Biochemist: The target is a carrier domain-containing protein from Spirochaetota: MANSDDLKKIIVDIVKDSDVTINTINDDTILIGEDGLFFDSIDVLELIVEIEKKYGIKIKDNHIINEKFNTFKSLDEFITENAKK

The starting nanobody, numbered sequentially along its chain, is: QVQLVESGGGLVQAGGSLRLSCAASGRTFSISIMGWFRQAPGKEREFVAAISWGGGRTYYADSVKGRFTISRDNAKNTVYLQMNSLKPEDTAVYYCAANTDIFYNIGVPGGVQYWGQGTQVTVSS

Co-folded model of the target and the binder:
Amino acid sequence: MANSDDLKKIIVDIVKDSDVTINTINDDTILIGEDGLFFDSIDVLELIVEIEKKYGIKIKDNHIINEKFNTFKSLDEFITENAKK
Amino acid sequence: QVQLVESGGGLVQAGGSLRLSCAASGRTFSISIMGWFRQAPGKEREFVAAISWGGGRTYYADSVKGRFTISRDNAKNTVYLQMNSLKPEDTAVYYCAANTDIFYNIGVPGGVQYWGQGTQVTVSS
């Protein structure tokens, strides 16, 4: 299971910030919210689209974002539990 | 709260163009993103396009890329959807959508916080 590296690459490609790399993202990295990596709702939309494509899941419920997208760890665990294949 | 009012729908021949407008009112300073969905008869409401409130960044569904352009007029709190090269499959009720909370996914109907009432677009062959 390489969810961590593949997911980190998706995040890096969306953020487009030279200070954010696979090596700077860890379990405690805040994704959305105050001090999070994503400041723009378009980035959140892109993140969700790329996750759905990569892992074969559908994120239709608004509360999943509130519950699971806060940190890298919570998102990685959600993907691990719900990914097809 | 936020209220959204669409206008600009109508009947147009294939290959033609329409421009939809969506005026936002209420607590518009809280809006983070606005967008458009559409719903054809017998189909689920589907995402069309979105534009960020602050940065002017846009995102389009694959089916409309290159034909539709979303834009906004900050002074009027209004977003526009310029629809060119219209096809009969673009026939639908078009809904304006807005979110104030970044944790809500405007890309799916279940993530939309505020809806307009819809405007009909009909493209004849």

Structural biologist: Every structure and binding outcome here is predicted from a modelled interface, not measured.

Biochemist: Is V108P, in CDR3, a predicted upgrade?

Structural biologist: No, a downgrade. Val108 rests against the target's Lys60, and with proline no reliable pose emerges. Proline's rigid backbone may not suit this loop. The starting sequence remains the working design.

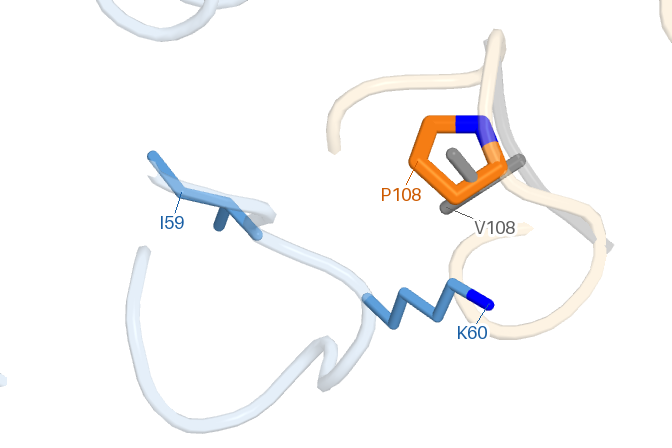
V108P laid onto the earlier pose near target Ile59 and Lys60, with the old side chain gray, the new one orange and target residues blue. Each close-up shows one of several predicted models, with close polar atoms joined by dashes; the discussion ignores those that don't recur across predictions.

Biochemist: Explain what I33L, in CDR1, does to modelled binding.

Structural biologist: It impairs it. Ile33 sits against the target's Ser41 and Ile42, while the leucine variant finds no convincing placement. Leucine is equally hydrophobic but branches differently, so shape probably matters. Ile33 stays.

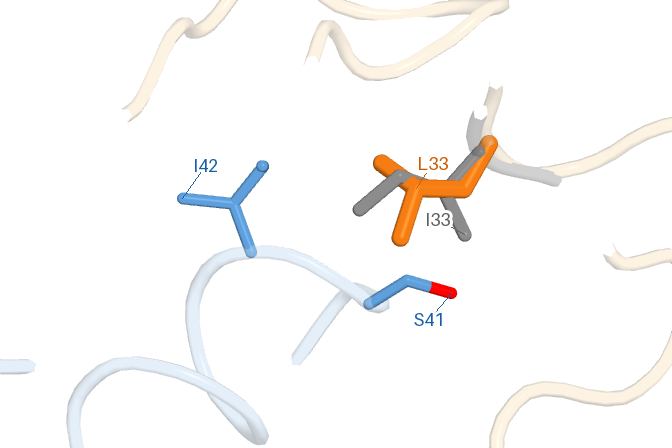
I33L beside target Ser41 and Ile42.

Biochemist: Predict the consequence of G55M with R57K, both in CDR2, for target engagement.

Structural biologist: Probably stronger engagement. Gly55 has no steady contact, whereas methionine reaches the target's Asp40. Arg57 forms salt bridges with target Asp40 and Asp43; lysine keeps the Asp43 bridge and the contact with Ile42. The binder's Ser52 also gains contact with that isoleucine. Added packing with a positive charge retained may suit this acidic patch, though neither change is tested alone. Both enter the working design.

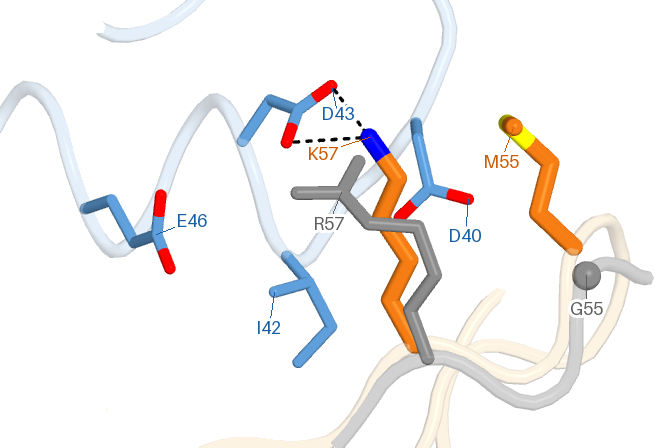
G55M and R57K with target Asp40, Ile42, Asp43 and Glu46.

Biochemist: Does F103H, in CDR3, tend to improve or spoil predicted binding?

Structural biologist: It seems to do neither. Phe103 lies against the target's Ile32, Gly33, Ile65 and Asn66; histidine instead makes a backbone hydrogen bond to Asn62. The binder's Val108 gains contacts, but its Ser32 and Ser52 lose their hold on target Ser41 and Ile42, respectively. Gains and losses may cancel, and Phe103 stays.

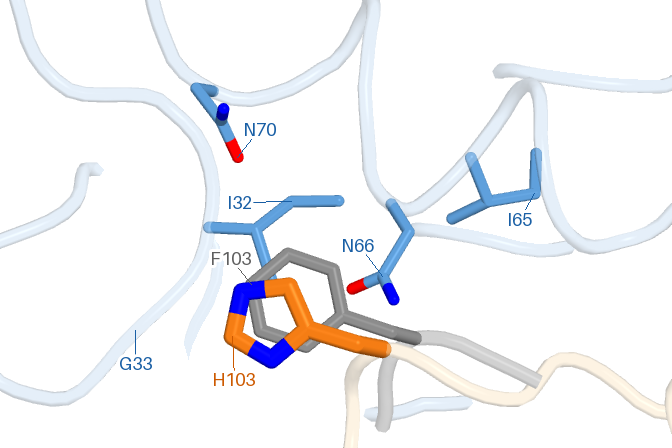
F103H among target Ile32, Gly33, Ile65, Asn66 and Asn70.

Biochemist: Is Y59P, in CDR2, predicted to strengthen or weaken binding?

Structural biologist: Predicted to weaken it greatly. Tyr59 covers Ile42, Leu45, Glu46 and Val49 on a target helix. Proline yields no dependable pose, plausibly because it removes that broad ring and constrains the backbone. Tyrosine is kept.

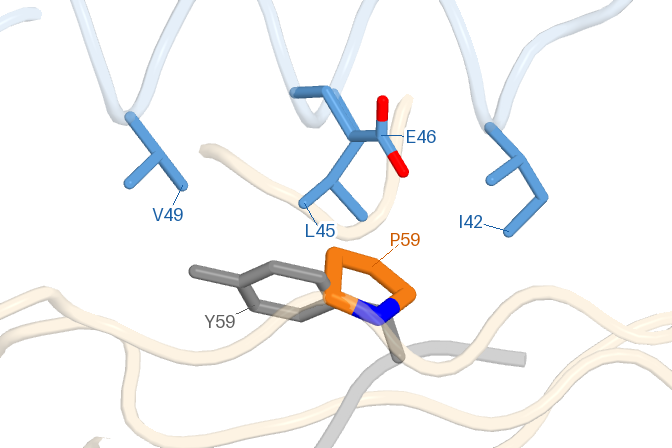
Y59P facing target Ile42, Leu45, Glu46 and Val49.

Biochemist: If we swap in G110N, in CDR3, does the modelled binder hold on any differently?

Structural biologist: Not really. Gly110's backbone hydrogen bond to target Asn62 gives way to a bond from asparagine to the backbone of target Lys60. That looks like an even trade, and glycine stays.

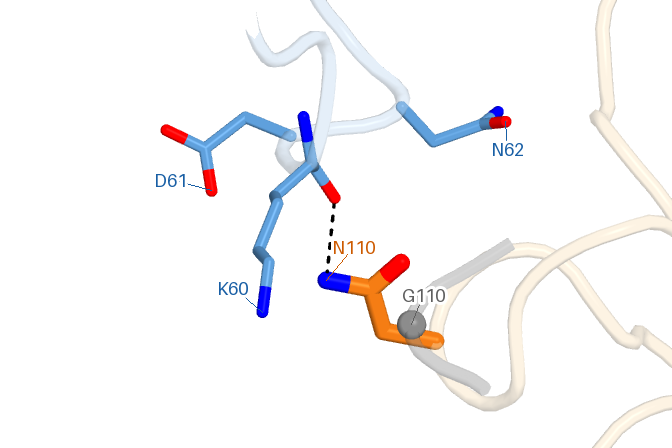
G110N near target Lys60, Asp61 and Asn62.

Biochemist: Are G107F and G110S together, in CDR3, a predicted upgrade?

Structural biologist: No, a large downgrade. Gly107 grazes the target's Leu45, and Gly110 bonds to its Asn62. The variant has no trustworthy pose. A phenyl ring may crowd the loop, but the serine could also contribute. Neither is kept.

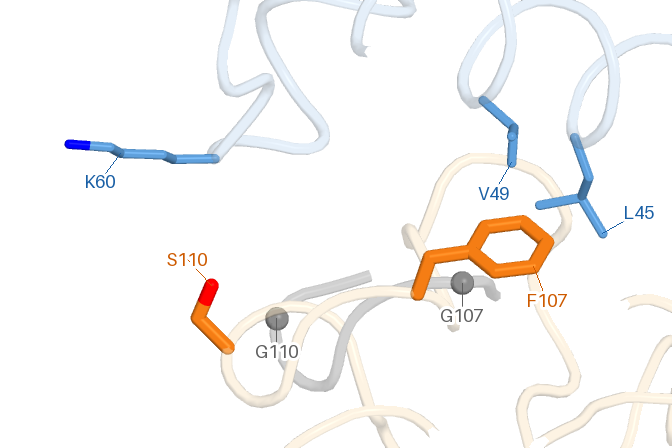
G107F and G110S with target Leu45, Val49 and Lys60.

Biochemist: Explain what Y59G with Y104N, in CDR2 and CDR3, does to predicted binding.

Structural biologist: It impairs it severely. Glycine only skims the target helix that Tyr59 covers, while Asn104 replaces tyrosine's packing against target Asn62 with a hydrogen bond. The pose shifts. New salt bridges form, but the binder's Asp62 approaches the like-charged target Glu50, and contacts with target Asp40 and Ser41 are lost. Losing Tyr59's ring is a plausible cause, though not isolated. Both are dropped.

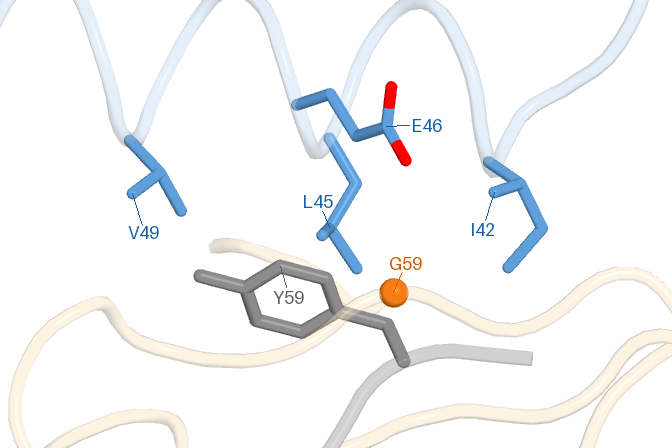
Y59G opposite target Ile42, Leu45, Glu46 and Val49.

Biochemist: Predict the consequence of S32V, in CDR1, together with F103H.

Structural biologist: Probably stronger engagement. Valine gives up Ser32's hydrogen bond to target Ser41 and just brushes it. His103 keeps phenylalanine's contacts with target Ile32 and Asn66, losing Gly33 and Ile65. Since F103H alone is neutral, the benefit probably comes from valine or the pairing, but the contacts don't explain it. Both join the working design.

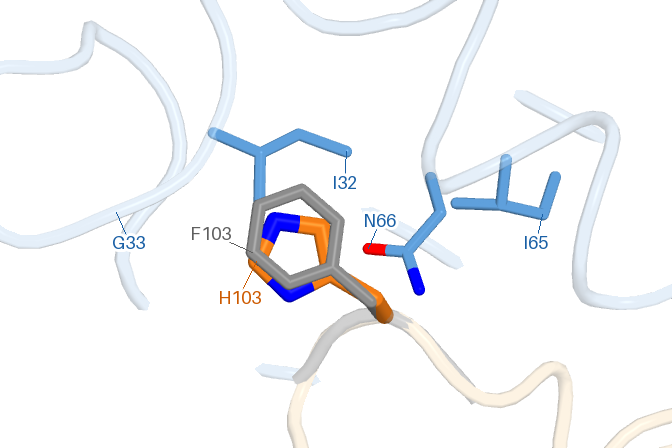
F103H with target Ile32, Gly33, Ile65 and Asn66.

Biochemist: Does Y59E with V108I tend to improve or spoil modelled binding?

Structural biologist: It tends to spoil it. Glutamate retains only Leu45 from tyrosine's target patch and puts a negative charge near the target's Glu46. Ile108 meets target Lys60 more fully than valine does, but the binder's Met55 loses target Asp40. Repulsion and lost coverage may outweigh that gain. Neither is adopted.

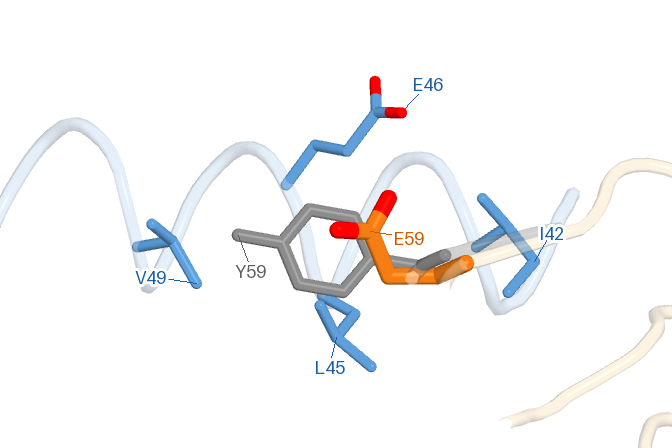
Y59E beside target Ile42, Leu45, Glu46 and Val49.

Biochemist: Is Y104A predicted to strengthen or weaken binding?

Structural biologist: Predicted to strengthen it. Tyr104 leans on the target's Asn62, which alanine hardly reaches. Its neighbours gain, however: binder Asn105 hydrogen-bonds to the backbone of target Ile59, Ile106 meets target Leu45, and Gly111's backbone bonds to target Asn62. Removing the ring may let CDR3 settle closer. Alanine enters the working design.

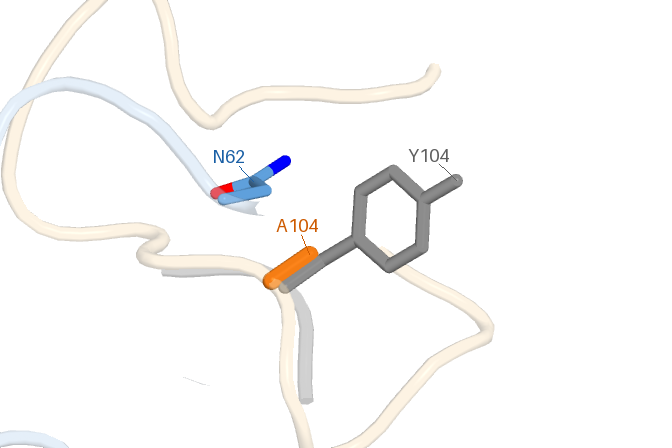
Y104A next to target Asn62.

Biochemist: If we swap in I33F and S52I, in CDR1 and CDR2, does the modelled binder hold on differently?

Structural biologist: Yes, it loses much of its hold. Ile33 and Ser52 both touch the target's Ile42, and serine also hydrogen-bonds to its Asp40. The variant has no reliable pose. Both replacements add bulk and isoleucine lacks the hydroxyl, so either could be responsible. Both are discarded.

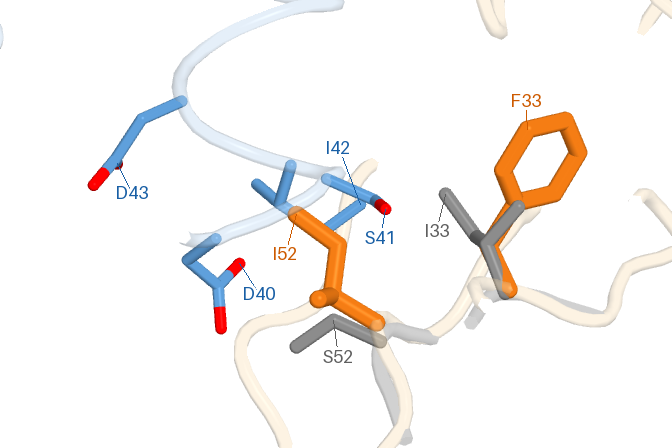
I33F and S52I laid onto the earlier pose near target Asp40, Ser41, Ile42 and Asp43.

Biochemist: Is H103D with G107D a predicted upgrade?

Structural biologist: No, a steep downgrade, with no convincing pose. In the working design, His103 contacts target Ile32, Ile65 and Asn66, and Gly107 lies near target Leu45. Carboxylates probably fit poorly against these largely hydrophobic spots on an already acidic target. Neither is retained.

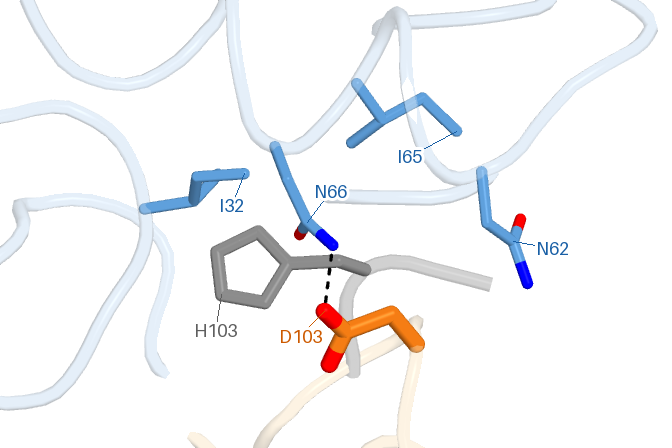
H103D among target Ile32, Asn62, Ile65 and Asn66.

Biochemist: Explain what S52N does to predicted binding.

Structural biologist: It impairs it badly, and the complex can't be placed with confidence. Asparagine is polar too, but larger, which suggests that serine's small size matters for bonding to target Asp40 while fitting against Ile42. Serine stays.

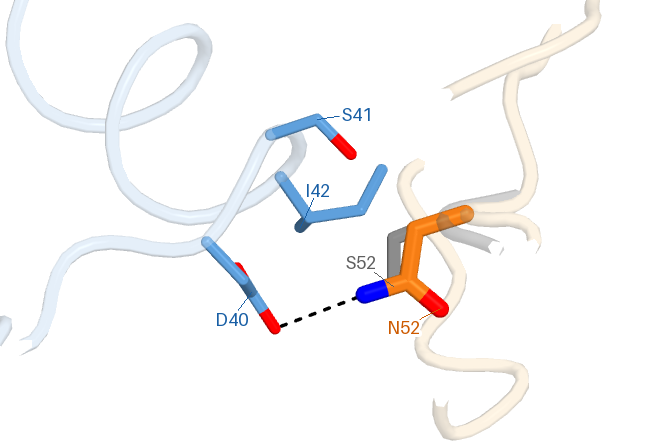
S52N with target Asp40, Ser41 and Ile42.

Biochemist: Predict the consequence of G54S with G111K, in CDR2 and CDR3.

Structural biologist: Probably much weaker engagement. Gly54 skims the target's Asp40, and Gly111 bonds through its backbone to target Asn62. No dependable pose results. Either site may need glycine's compactness or flexibility, and both glycines remain.

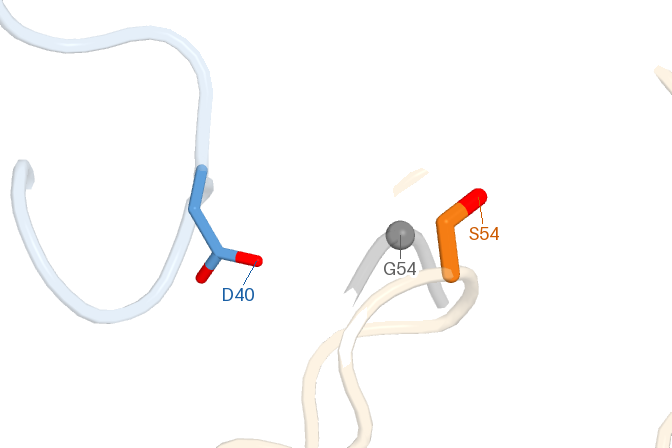
G54S laid onto the earlier pose near target Asp40.

Biochemist: Does G107S with G111V tend to improve or spoil predicted binding?

Structural biologist: It tends to spoil it considerably. Ser107, like glycine, only grazes target Leu45, and Val111 touches target Asn62 without glycine's hydrogen bond. Binder Val32 and His103 gain hydrogen bonds, but framework Phe47 loses target Leu45, Ile102 loses target Ile32, and Asn105 loses its bond to target Ile59. The loop may sit less well, and both are rejected.

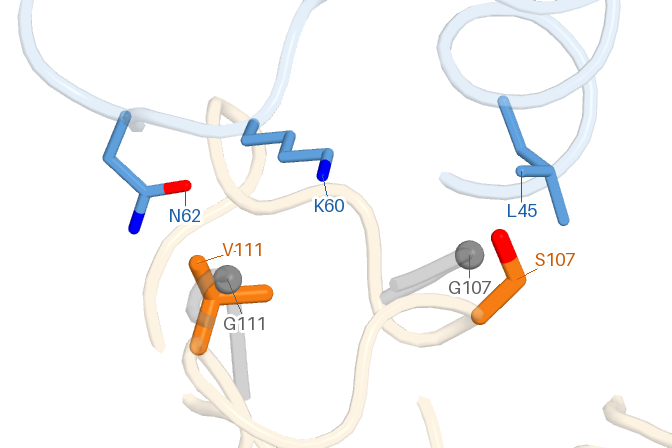
G107S and G111V with target Leu45, Lys60 and Asn62.

Biochemist: Is A104V with G107S predicted to strengthen or weaken binding?

Structural biologist: Predicted to weaken it sharply. Valine contacts target Asn62 more than alanine does, while Ser107 stays marginal at target Leu45. Despite gains by binder Val32 and Ile102, Gly111 loses its bond to target Asn62, His103 loses target Ile65, and Phe47 again loses target Leu45. The shared G107S is suspect, but never tested alone. Neither is kept.

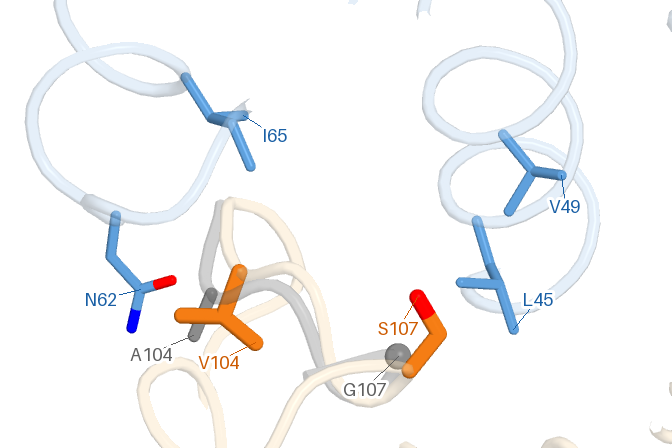
A104V and G107S with target Leu45, Val49, Asn62 and Ile65.

Biochemist: If we swap in N105L, in CDR3, does the modelled binder hold on differently?

Structural biologist: Yes, it holds far less well. Leucine preserves the contact with target Ile48 and the backbone bond to Asn62, but merely rests against target Ile59, whose backbone asparagine hydrogen-bonds. Binder Ile106 also loses target Leu45. The amide probably anchors the loop in a way hydrophobic contact can't replace. Asn105 stays.

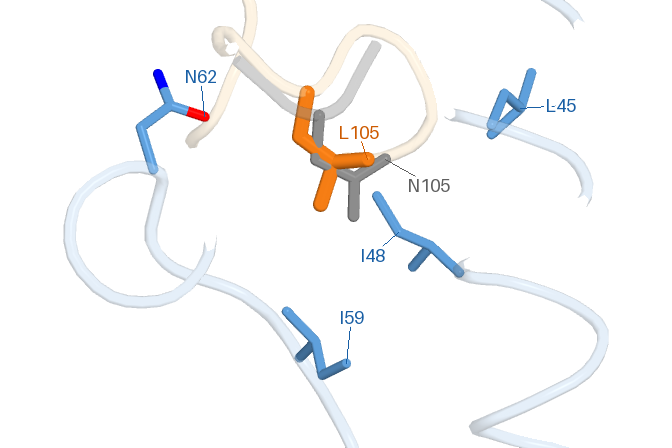
N105L among target Leu45, Ile48, Ile59 and Asn62.

Biochemist: Is I33F with G110F a predicted upgrade?

Structural biologist: No, a major downgrade, without a credible pose. Ile33 fits against target Ser41 and Ile42, and Gly110 now lightly touches target Lys60 and Asn62. Either ring might crowd its site, so neither is adopted.

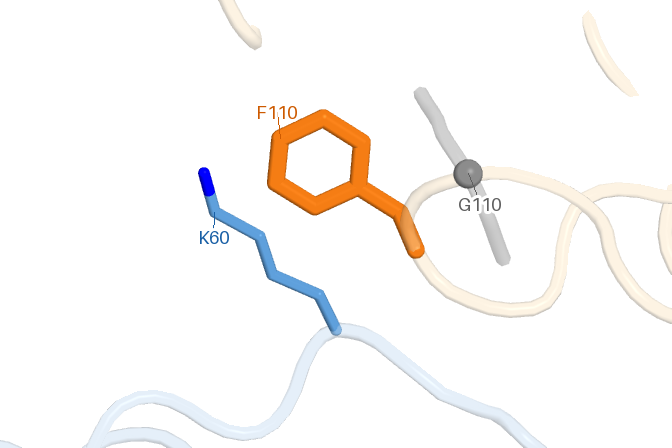
G110F laid onto the earlier pose near target Lys60.

Biochemist: Which design comes out best overall?

Structural biologist: The one carrying S32V, G55M, R57K, F103H and Y104A. It is predicted to bind far better than the start, with moderate confidence in its interface. Its sequence is: QVQLVESGGGLVQAGGSLRLSCAASGRTFSIVIMGWFRQAPGKEREFVAAISWGMGKTYYADSVKGRFTISRDNAKNTVYLQMNSLKPEDTAVYYCAANTDIHANIGVPGGVQYWGQGTQVTVSS

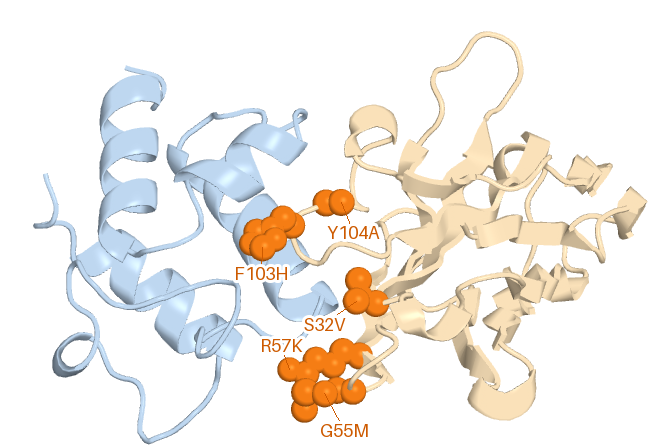
The final complex, with the target pale blue, the binder pale orange and side chains that differ from the start as orange spheres.

Biochemist: What does this target want from a binder?

Structural biologist: Around the target's Asp40, Ile42 and Asp43, the predictions favor isoleucine at binder position 33, a small hydroxyl at 52, and methionine at 55 paired with a positive lysine at 57. The target helix bearing Leu45 suits broad nonpolar cover from binder Tyr59, helped by Phe47 and Ile106.

In CDR3, Ile102 meets target Ile32, Phe39 and Val44, while a ring at 103 covers target Ile32, Ile65 and Asn66; histidine does best there when paired with binder Val32. A small alanine at 104 appears to let Asn105 and Gly111 hydrogen-bond to the target's Ile59 and Asn62.

The predictions discourage proline at binder positions 59 and 108, larger residues at 52, and a hydrophobic replacement at 105. From paired changes, and so less certainly, they also argue against acidic residues at 59, 103 or 107, aromatic rings at 33 or 110, and replacing the glycines at 54, 107 and 111.